# Substitutions in a minibinder designed against RimM

The target is the ribosome maturation factor RimM from Slackia.

Target sequence: MQTWANVAVLASVQGLKGRFVAHPAHGLPFLLEPGMRVSFVPPNLDGPRHVKVRDVQHISGDDWLVSFKGVKDRTQAEALVGKFCLVDTDELPEDYEDTLYIDDVAGYAVVDENLGSIGTLTEVLDMPGQSLLSVDRDGREVLIPAVDEFILDIDDEAETILVSIPSGLLNLDSLEAVDEQGEDN

Starting binder sequence: SRRRMRAIIEEIVEELSKFPLEVLKEILEILLKEYKKSKDDPYMEEFVIELIASVLDLIEEKQ

Here is the predicted structure of the unmutated complex.
Amino acid sequence: MQTWANVAVLASVQGLKGRFVAHPAHGLPFLLEPGMRVSFVPPNLDGPRHVKVRDVQHISGDDWLVSFKGVKDRTQAEALVGKFCLVDTDELPEDYEDTLYIDDVAGYAVVDENLGSIGTLTEVLDMPGQSLLSVDRDGREVLIPAVDEFILDIDDEAETILVSIPSGLLNLDSLEAVDEQGEDN
Amino acid sequence: SRRRMRAIIEEIVEELSKFPLEVLKEILEILLKEYKKSKDDPYMEEFVIELIASVLDLIEEKQ
Repeated sequence: MQTWANVAVLASVQGLKGRFVAHPAHGLPFLLEPGMRVSFVPPNLDGPRHVKVRDVQHISGDDWLVSFKGVKDRTQAEALVGKFCLVDTDELPEDYEDTLYIDDVAGYAVVDENLGSIGTLTEVLDMPGQSLLSVDRDGREVLIPAVDEFILDIDDEAETILVSIPSGLLNLDSLEAVDEQGEDN
Repeated sequence: SRRRMRAIIEEIVEELSKFPLEVLKEILEILLKEYKKSKDDPYMEEFVIELIASVLDLIEEKQ
């Protein structure tokens, strides 16, 4: 049984030759690549249910230019605007959804399996090479690297992120405060 | 998470695969109505979109 992932939406038609401005699905990088087989939802009753991606080009930000084999003119393209592009998950990198995005997890409780409640996630700071979880802990910011070693589970039903972090991460502010005050000693 | 959502979808699709084609077509019509209602709930929208794709596969297999 194939498992389908929603990876993009066709936002508008670009030009007269069957091209689209597409956006990635919420919280994902843009995953469409030439040769991928796409299924549309809602289905197009008067056209092909499946098409292959022909060309992909980044425009800027979340705007991507996409064309499909067999979608050749504006009339065909206009019938597809607003539809979601789904692909078989077997065509995607195994970890394609591991990137955390603020809109997906903002407000989740952050809980450590050993240390207990850490706080509430307020922001994912997206940096080159890694992301950081900004957690509000009683009005103070605790930064947790968003790495597999630390993030054990994300429970969307409970709105909870389970982590396993070194206790020293919680104590950095305490240690820094002691060091600053201790220097006066 | 999407992974948990897909595990739930796989269980639903396994149960739906036991129904005859005409019942699956009625289920698809229900899901399309649920899709229209889900516009303000991003989790439900994603769930219904991916479930529709799987039901379309079931329909195609039985034709």

All structures and binding changes described here are computed, with each variant judged on its predicted interface rather than by measurement.

## 1. R2Y and E50S

Together, the binder substitutions R2Y and E50S are predicted to destabilize the complex. Arg2, in helix 1, originally lies against the target's Leu28 and hydrogen-bonds to the His26 backbone. Glu50, in helix 3, rests on the target's Trp4 and Ala5 and bonds to the Asn6 backbone. The variant cannot be placed reliably, and either substitution could be responsible.

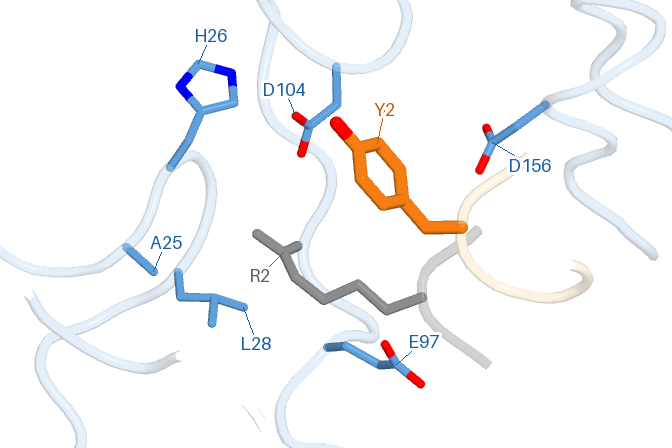
R2Y overlaid on the earlier pose near target His26, Leu28 and Glu97, with the old side chain gray, the new one orange and target residues blue. In every panel, a dashed line is a polar contact in that particular model; the description keeps to bonds found in a majority of the models.

## 2. E50M and D57L

The predicted effect of E50M with D57L is strongly negative. In the parent sequence, Asp57 of helix 3 hydrogen-bonds to the target's Trp4 and forms a salt bridge with its Arg49. Neither new side chain can reproduce the acids' polar bonds, which may explain why no dependable binding mode emerges.

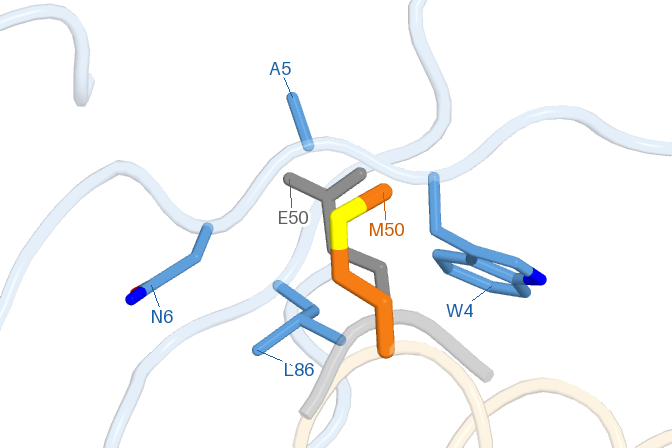
E50M beside target Trp4, Ala5 and Asn6.

## 3. Y35K, E50D and L58Y

Combining Y35K, E50D and L58Y is expected to hurt considerably, leaving the binder's placement uncertain. Lysine removes the ring that Tyr35, in helix 2, sets against the target's Pro42 and Phe84, while aspartate shortens the reach of position 50. Binder Leu58 has no persistent contact to lose.

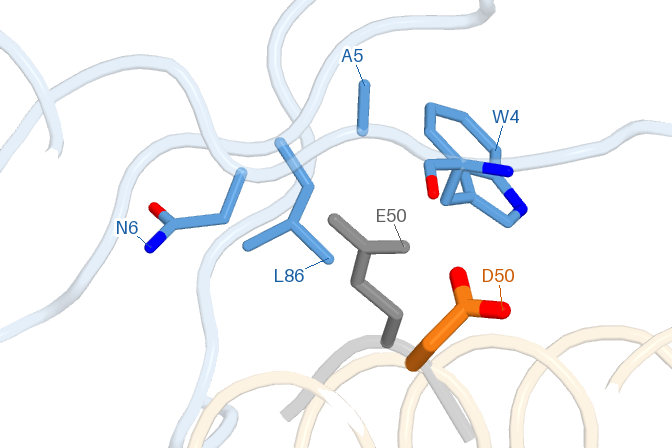
E50D overlaid on the earlier pose near target Trp4, Ala5 and Asn6.

## 4. R6I, S54A and L56V

With R6I, S54A and L56V, the binder is much less likely to bind, by the model. Isoleucine cannot replace the bonds from Arg6 to the target's Tyr96 and Glu97. In helix 3, Ser54 only grazes the target, whereas Leu56 meets its Pro43 and Arg49. Lacking a trustworthy structure, the causes remain unresolved.

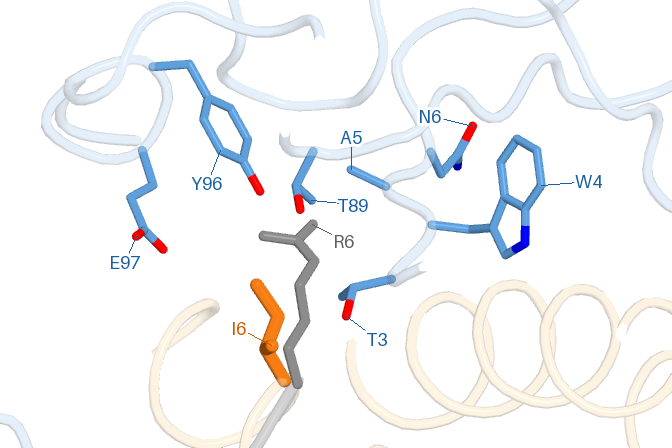
R6I among target Thr3, Tyr96 and Glu97.

## 5. S1E, R3Y and A53S

S1E, R3Y and A53S are predicted to destabilize the complex severely, and no clear pose results. Glutamate adds negative charge near the target's Asp156, and tyrosine removes Arg3's salt bridges to target Glu97 and Asp98. Serine introduces a hydroxyl where Ala53, in helix 3, meets the target's Trp4. Each is a plausible cost.

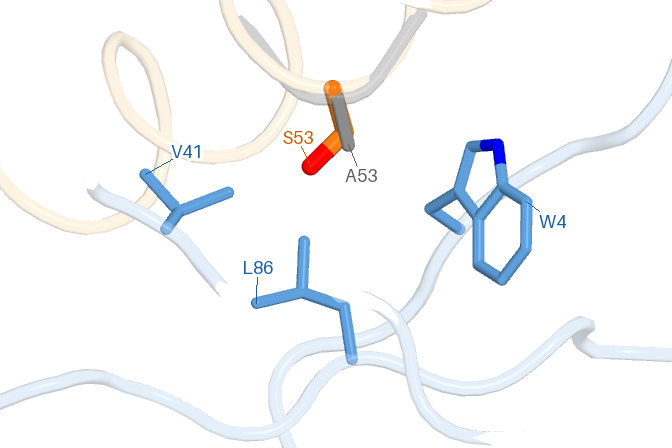
A53S overlaid on the earlier pose near target Trp4, Val41 and Leu86.

## 6. L16Y

L16Y, in helix 1, is expected to help, and the variant becomes the parent sequence. Neither leucine nor tyrosine contacts the target consistently. Binder Arg4 now leans against target Glu157, but the contacts offer no direct explanation for the gain.

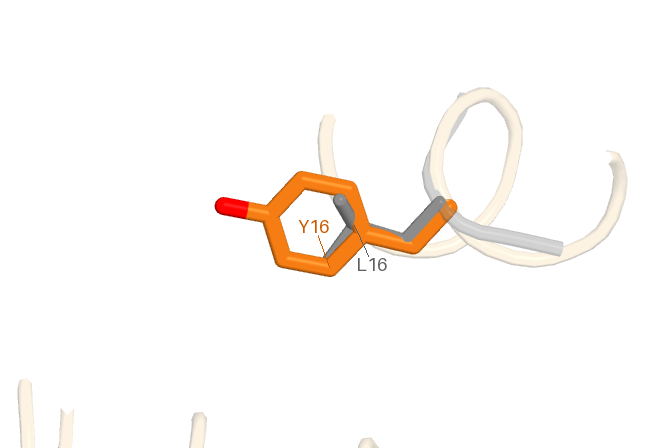
L16Y, with the old binder overlaid on the new pose and no target residue close enough to draw.

## 7. E46D and E50V

E46D and E50V, both in helix 3, are predicted to stabilize the complex and are carried forward. Where Glu46 lay against the target's Asn6, the shorter Asp46 hydrogen-bonds to both Asn6 and Tyr101. Val50 gives up the bond to the Asn6 backbone but keeps a nonpolar contact with target Trp4.

Binder Arg2 also gains contacts with target Tyr96, Thr99 and Tyr101, although Glu10 loses its bond to target Thr3. Closer engagement around Tyr101 may underlie the gain, which belongs to the pair jointly.

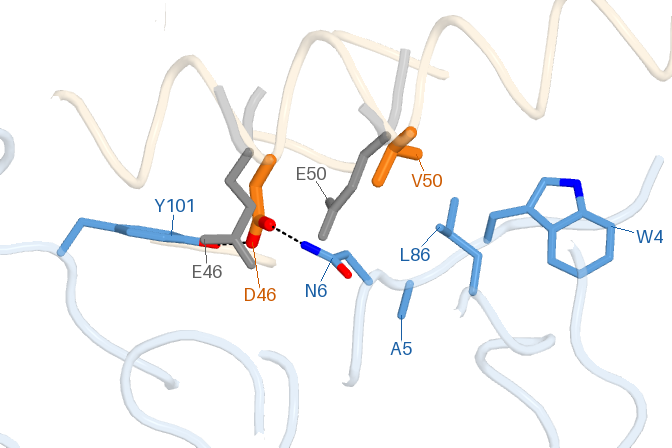
E46D and E50V with target Trp4, Asn6 and Tyr101.

## 8. R6N, D46Y and A53W

For R6N, D46Y and A53W, the predicted effect is sharply negative, with no credible pose. Asn6 in the binder cannot keep the salt bridge to target Glu97, and Tyr46 replaces the carboxylate bonded to target Asn6 and Tyr101. Tryptophan at position 53 may also crowd the target's Trp4.

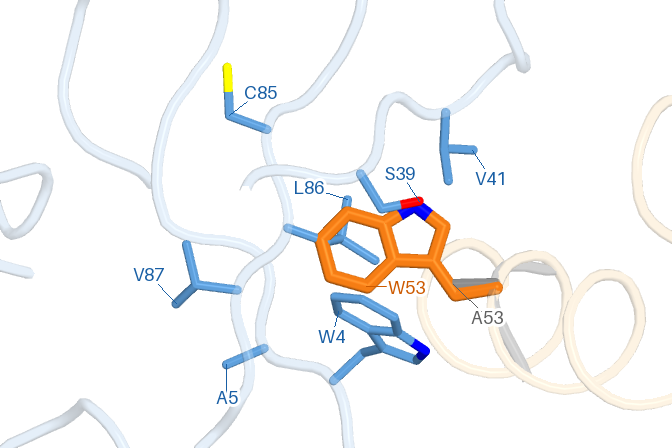
A53W overlaid on the earlier pose near target Trp4, Val41 and Leu86.

## 9. M5I

M5I makes the design less likely to bind, by the model. Met5, in helix 1, brushes the target's Tyr101, which isoleucine no longer reaches consistently. Binder Asp46 loses its bond to Tyr101, and Arg2 loses target Tyr96 and Thr99, although Glu10 regains target Thr3. The branched side chain may unsettle this region.

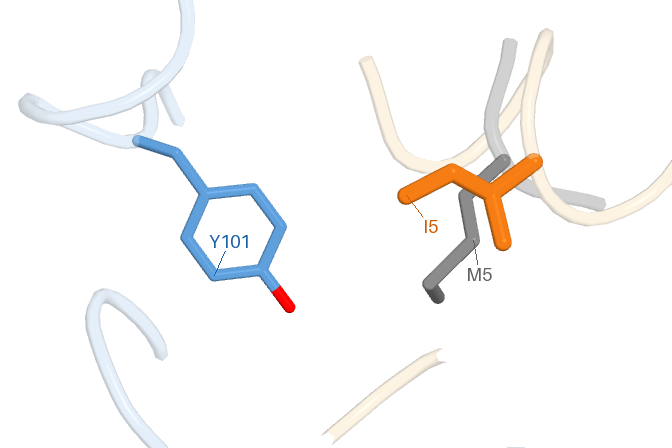
M5I beside target Tyr101.

## 10. A53I

A53I alone is expected to hurt greatly. Ala53 fits against the target's Trp4, and with isoleucine the model finds no reliable arrangement. Since both side chains are nonpolar, added bulk is the likely problem.

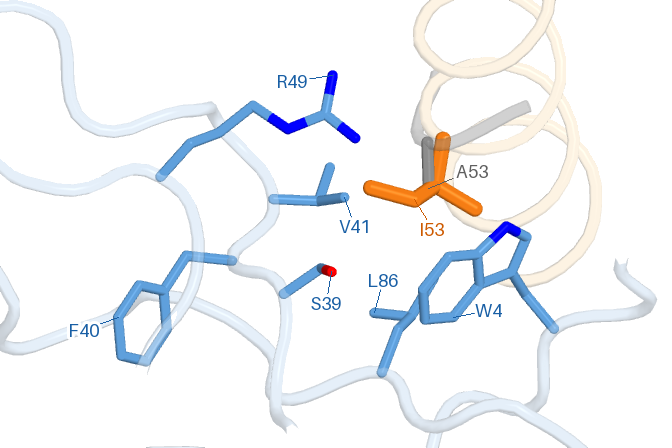
A53I among target Trp4, Val41 and Leu86.

## 11. R3S, L32F and V50I

R3S, L32F and V50I leave predicted binding essentially unchanged and are not retained. Ser3 forfeits the salt bridges to target Glu97 and Asp98 but preserves a backbone hydrogen bond with Glu97. In helix 2, Phe32 meets the target's Pro43 instead of Pro42, while Ile50 covers target Ala5 as well as Trp4. Gains and losses may cancel.

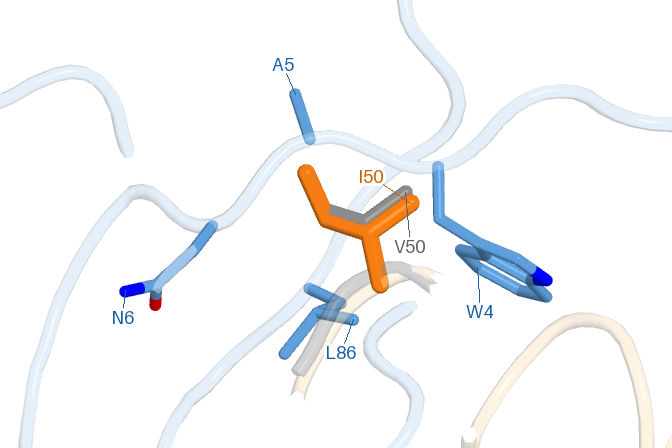
V50I beside target Trp4 and Ala5.

## 12. R6K, Y43F and L56A

The predicted effect of R6K, Y43F and L56A is positive, so this variant becomes the parent sequence. Lys6 preserves the salt bridge with target Glu97, and Phe43, in helix 3, stays against target Tyr101 without needing a hydroxyl. Ala56 only skims the target's Pro43 and Arg49, while binder Ile52 now reaches Pro43.

Binder Glu10 recovers its bond to target Thr3, and Glu45 draws back from target Phe84. The smaller side chains may let the helices settle better, but none is tested alone.

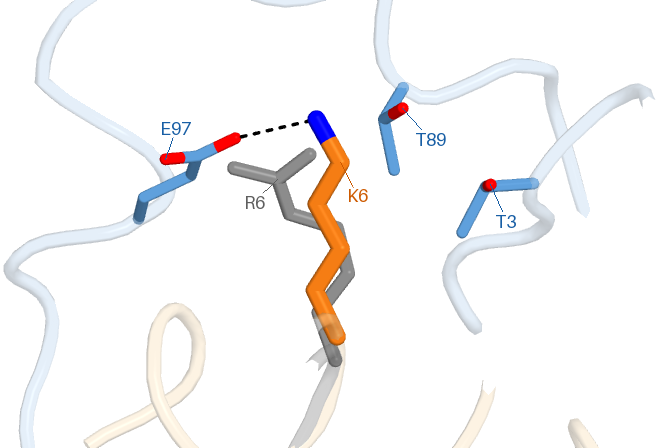
R6K with target Thr3, Thr89 and Glu97.

## 13. A7E

A7E is predicted to be neutral and is not kept. This helix 1 position has no lasting target contact with either side chain, consistent with its tolerance of a new charge.

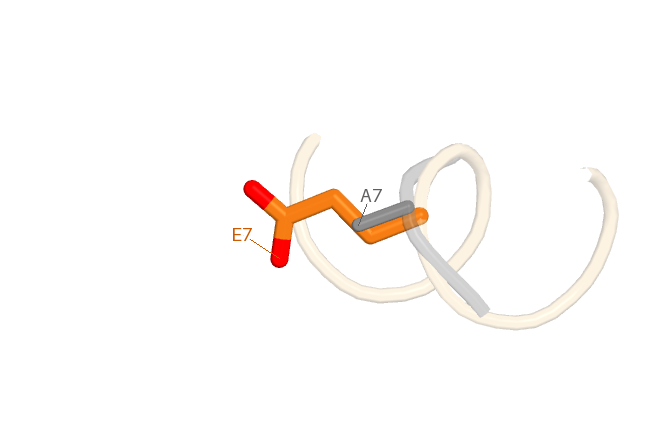
A7E, with no target residue close enough to draw.

## 14. A53F

A53F is predicted to destabilize the complex markedly, leaving no well-defined pose. An aromatic ring might seem a natural partner for the target's Trp4, but, as with isoleucine, the space occupied by Ala53 appears too tight.

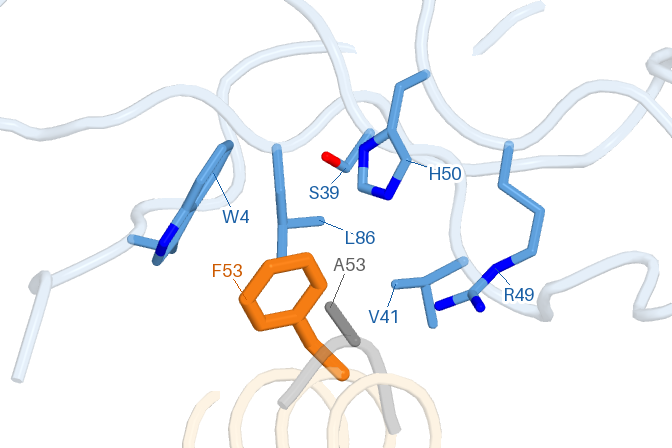
A53F among target Trp4, Val41 and Arg49.

## 15. P20S and D40G

P20S with D40G is expected to hurt. Both positions lie in binder loops and make no regular target contact before or after, so the interface does not explain the result. Losing proline and gaining glycine could make the binder more flexible.

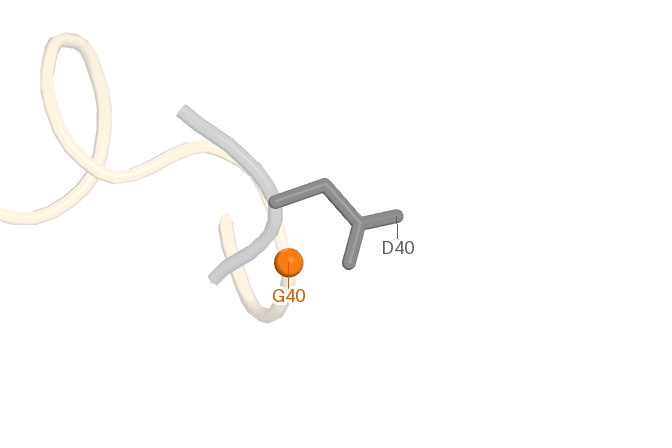
D40G, with no target residue close enough to draw.

## 16. M5I, Y35L and E45H

With M5I, Y35L and E45H, the design is about as likely to bind, by the model, and the parent sequence stands. Ile5 loosens the contact with target Tyr101. Leu35 keeps target Pro42 but loses Phe84, which binder His45 now covers more fully than glutamate did. This exchange may be compensatory, and any cost of M5I is not apparent here.

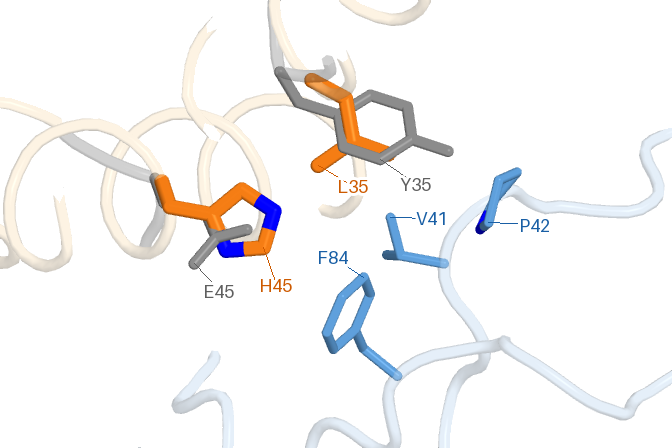
Y35L and E45H near target Pro42 and Phe84.

## 17. R2T

R2T has a strongly negative predicted effect. Arg2 hydrogen-bonds to the target's His26 backbone and Tyr101, and lies along Leu28, Tyr96, Glu97 and Thr99. The short threonine retains only a glancing contact with Tyr101, and neighboring binder Arg3 loses its hold on target Glu97. Arginine's length and hydrogen-bond donors appear to anchor this end of helix 1.

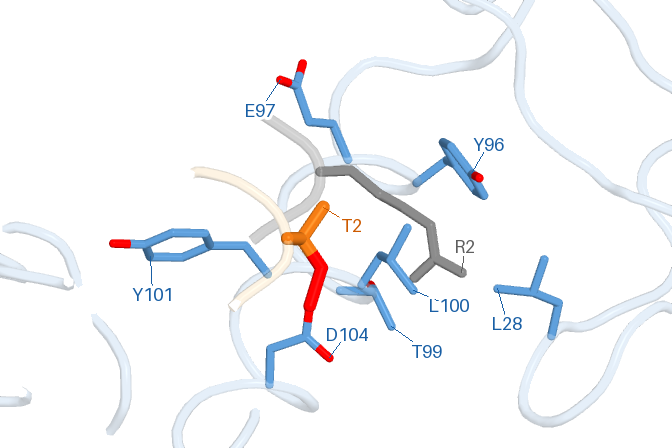
R2T among target Leu28, Tyr96, Glu97 and Tyr101.

## 18. D46Y and D57F

D46Y and D57F are expected to hurt substantially, and the pose becomes indeterminate. Rings replace the carboxylates that link Asp46 to target Asn6 and Tyr101, and Asp57 to target Trp4 and Arg49. Lost bonds or crowding at either site could account for this.

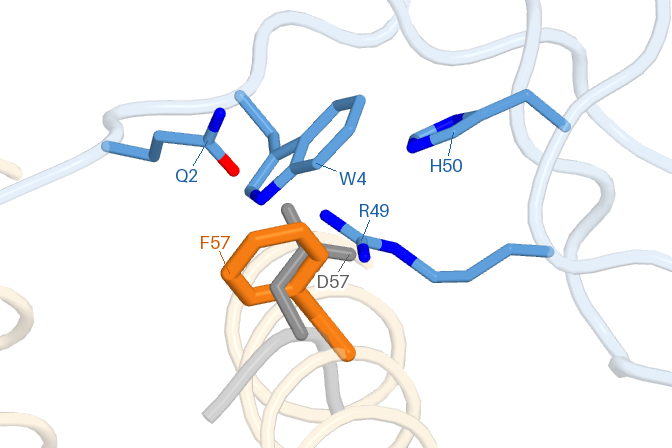
D57F beside target Trp4 and Arg49.

## The resulting design

The best design is variant 12, which carries R6K, L16Y, Y43F, E46D, E50V and L56A. Its interface is modelled with confidence, and it is predicted to bind far better than the starting design.

Final binder sequence: SRRRMKAIIEEIVEEYSKFPLEVLKEILEILLKEYKKSKDDPFMEDFVIVLIASVADLIEEKQ

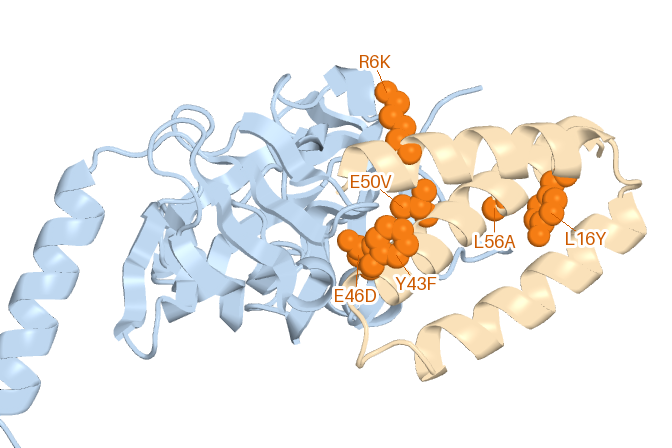
The final complex, with the target pale blue, the binder pale orange and side chains that differ from the start shown as orange spheres.

## What the predictions favor

On helix 1, the predictions favor arginine at position 2, reaching between the target's His26 and Tyr101, and a positive side chain at position 6, facing target Glu97. Binder Met5, Phe43 and Asp46 gather around target Tyr101, with the short acid also bonding to Asn6.

Along helix 3, they favor a compact nonpolar surface: valine or isoleucine at position 50 and alanine at 53, both against the target's Trp4. Binder Ile49 and Ile52 cover the patch around target Val41, and Asp57 and Glu60 pair with target Arg49, although Ile49, Ile52 and Glu60 are never varied. Helix 2 supplies hydrophobic contact with target Pro42 and Phe84.

The clearest things to avoid are enlarging Ala53 and shortening Arg2, since each is strongly unfavorable on its own. Replacing Asp46 or Asp57 with bulky, uncharged residues, removing the charge at position 6 and loosening the binder's loops also appear costly, though that evidence comes only from combined substitutions.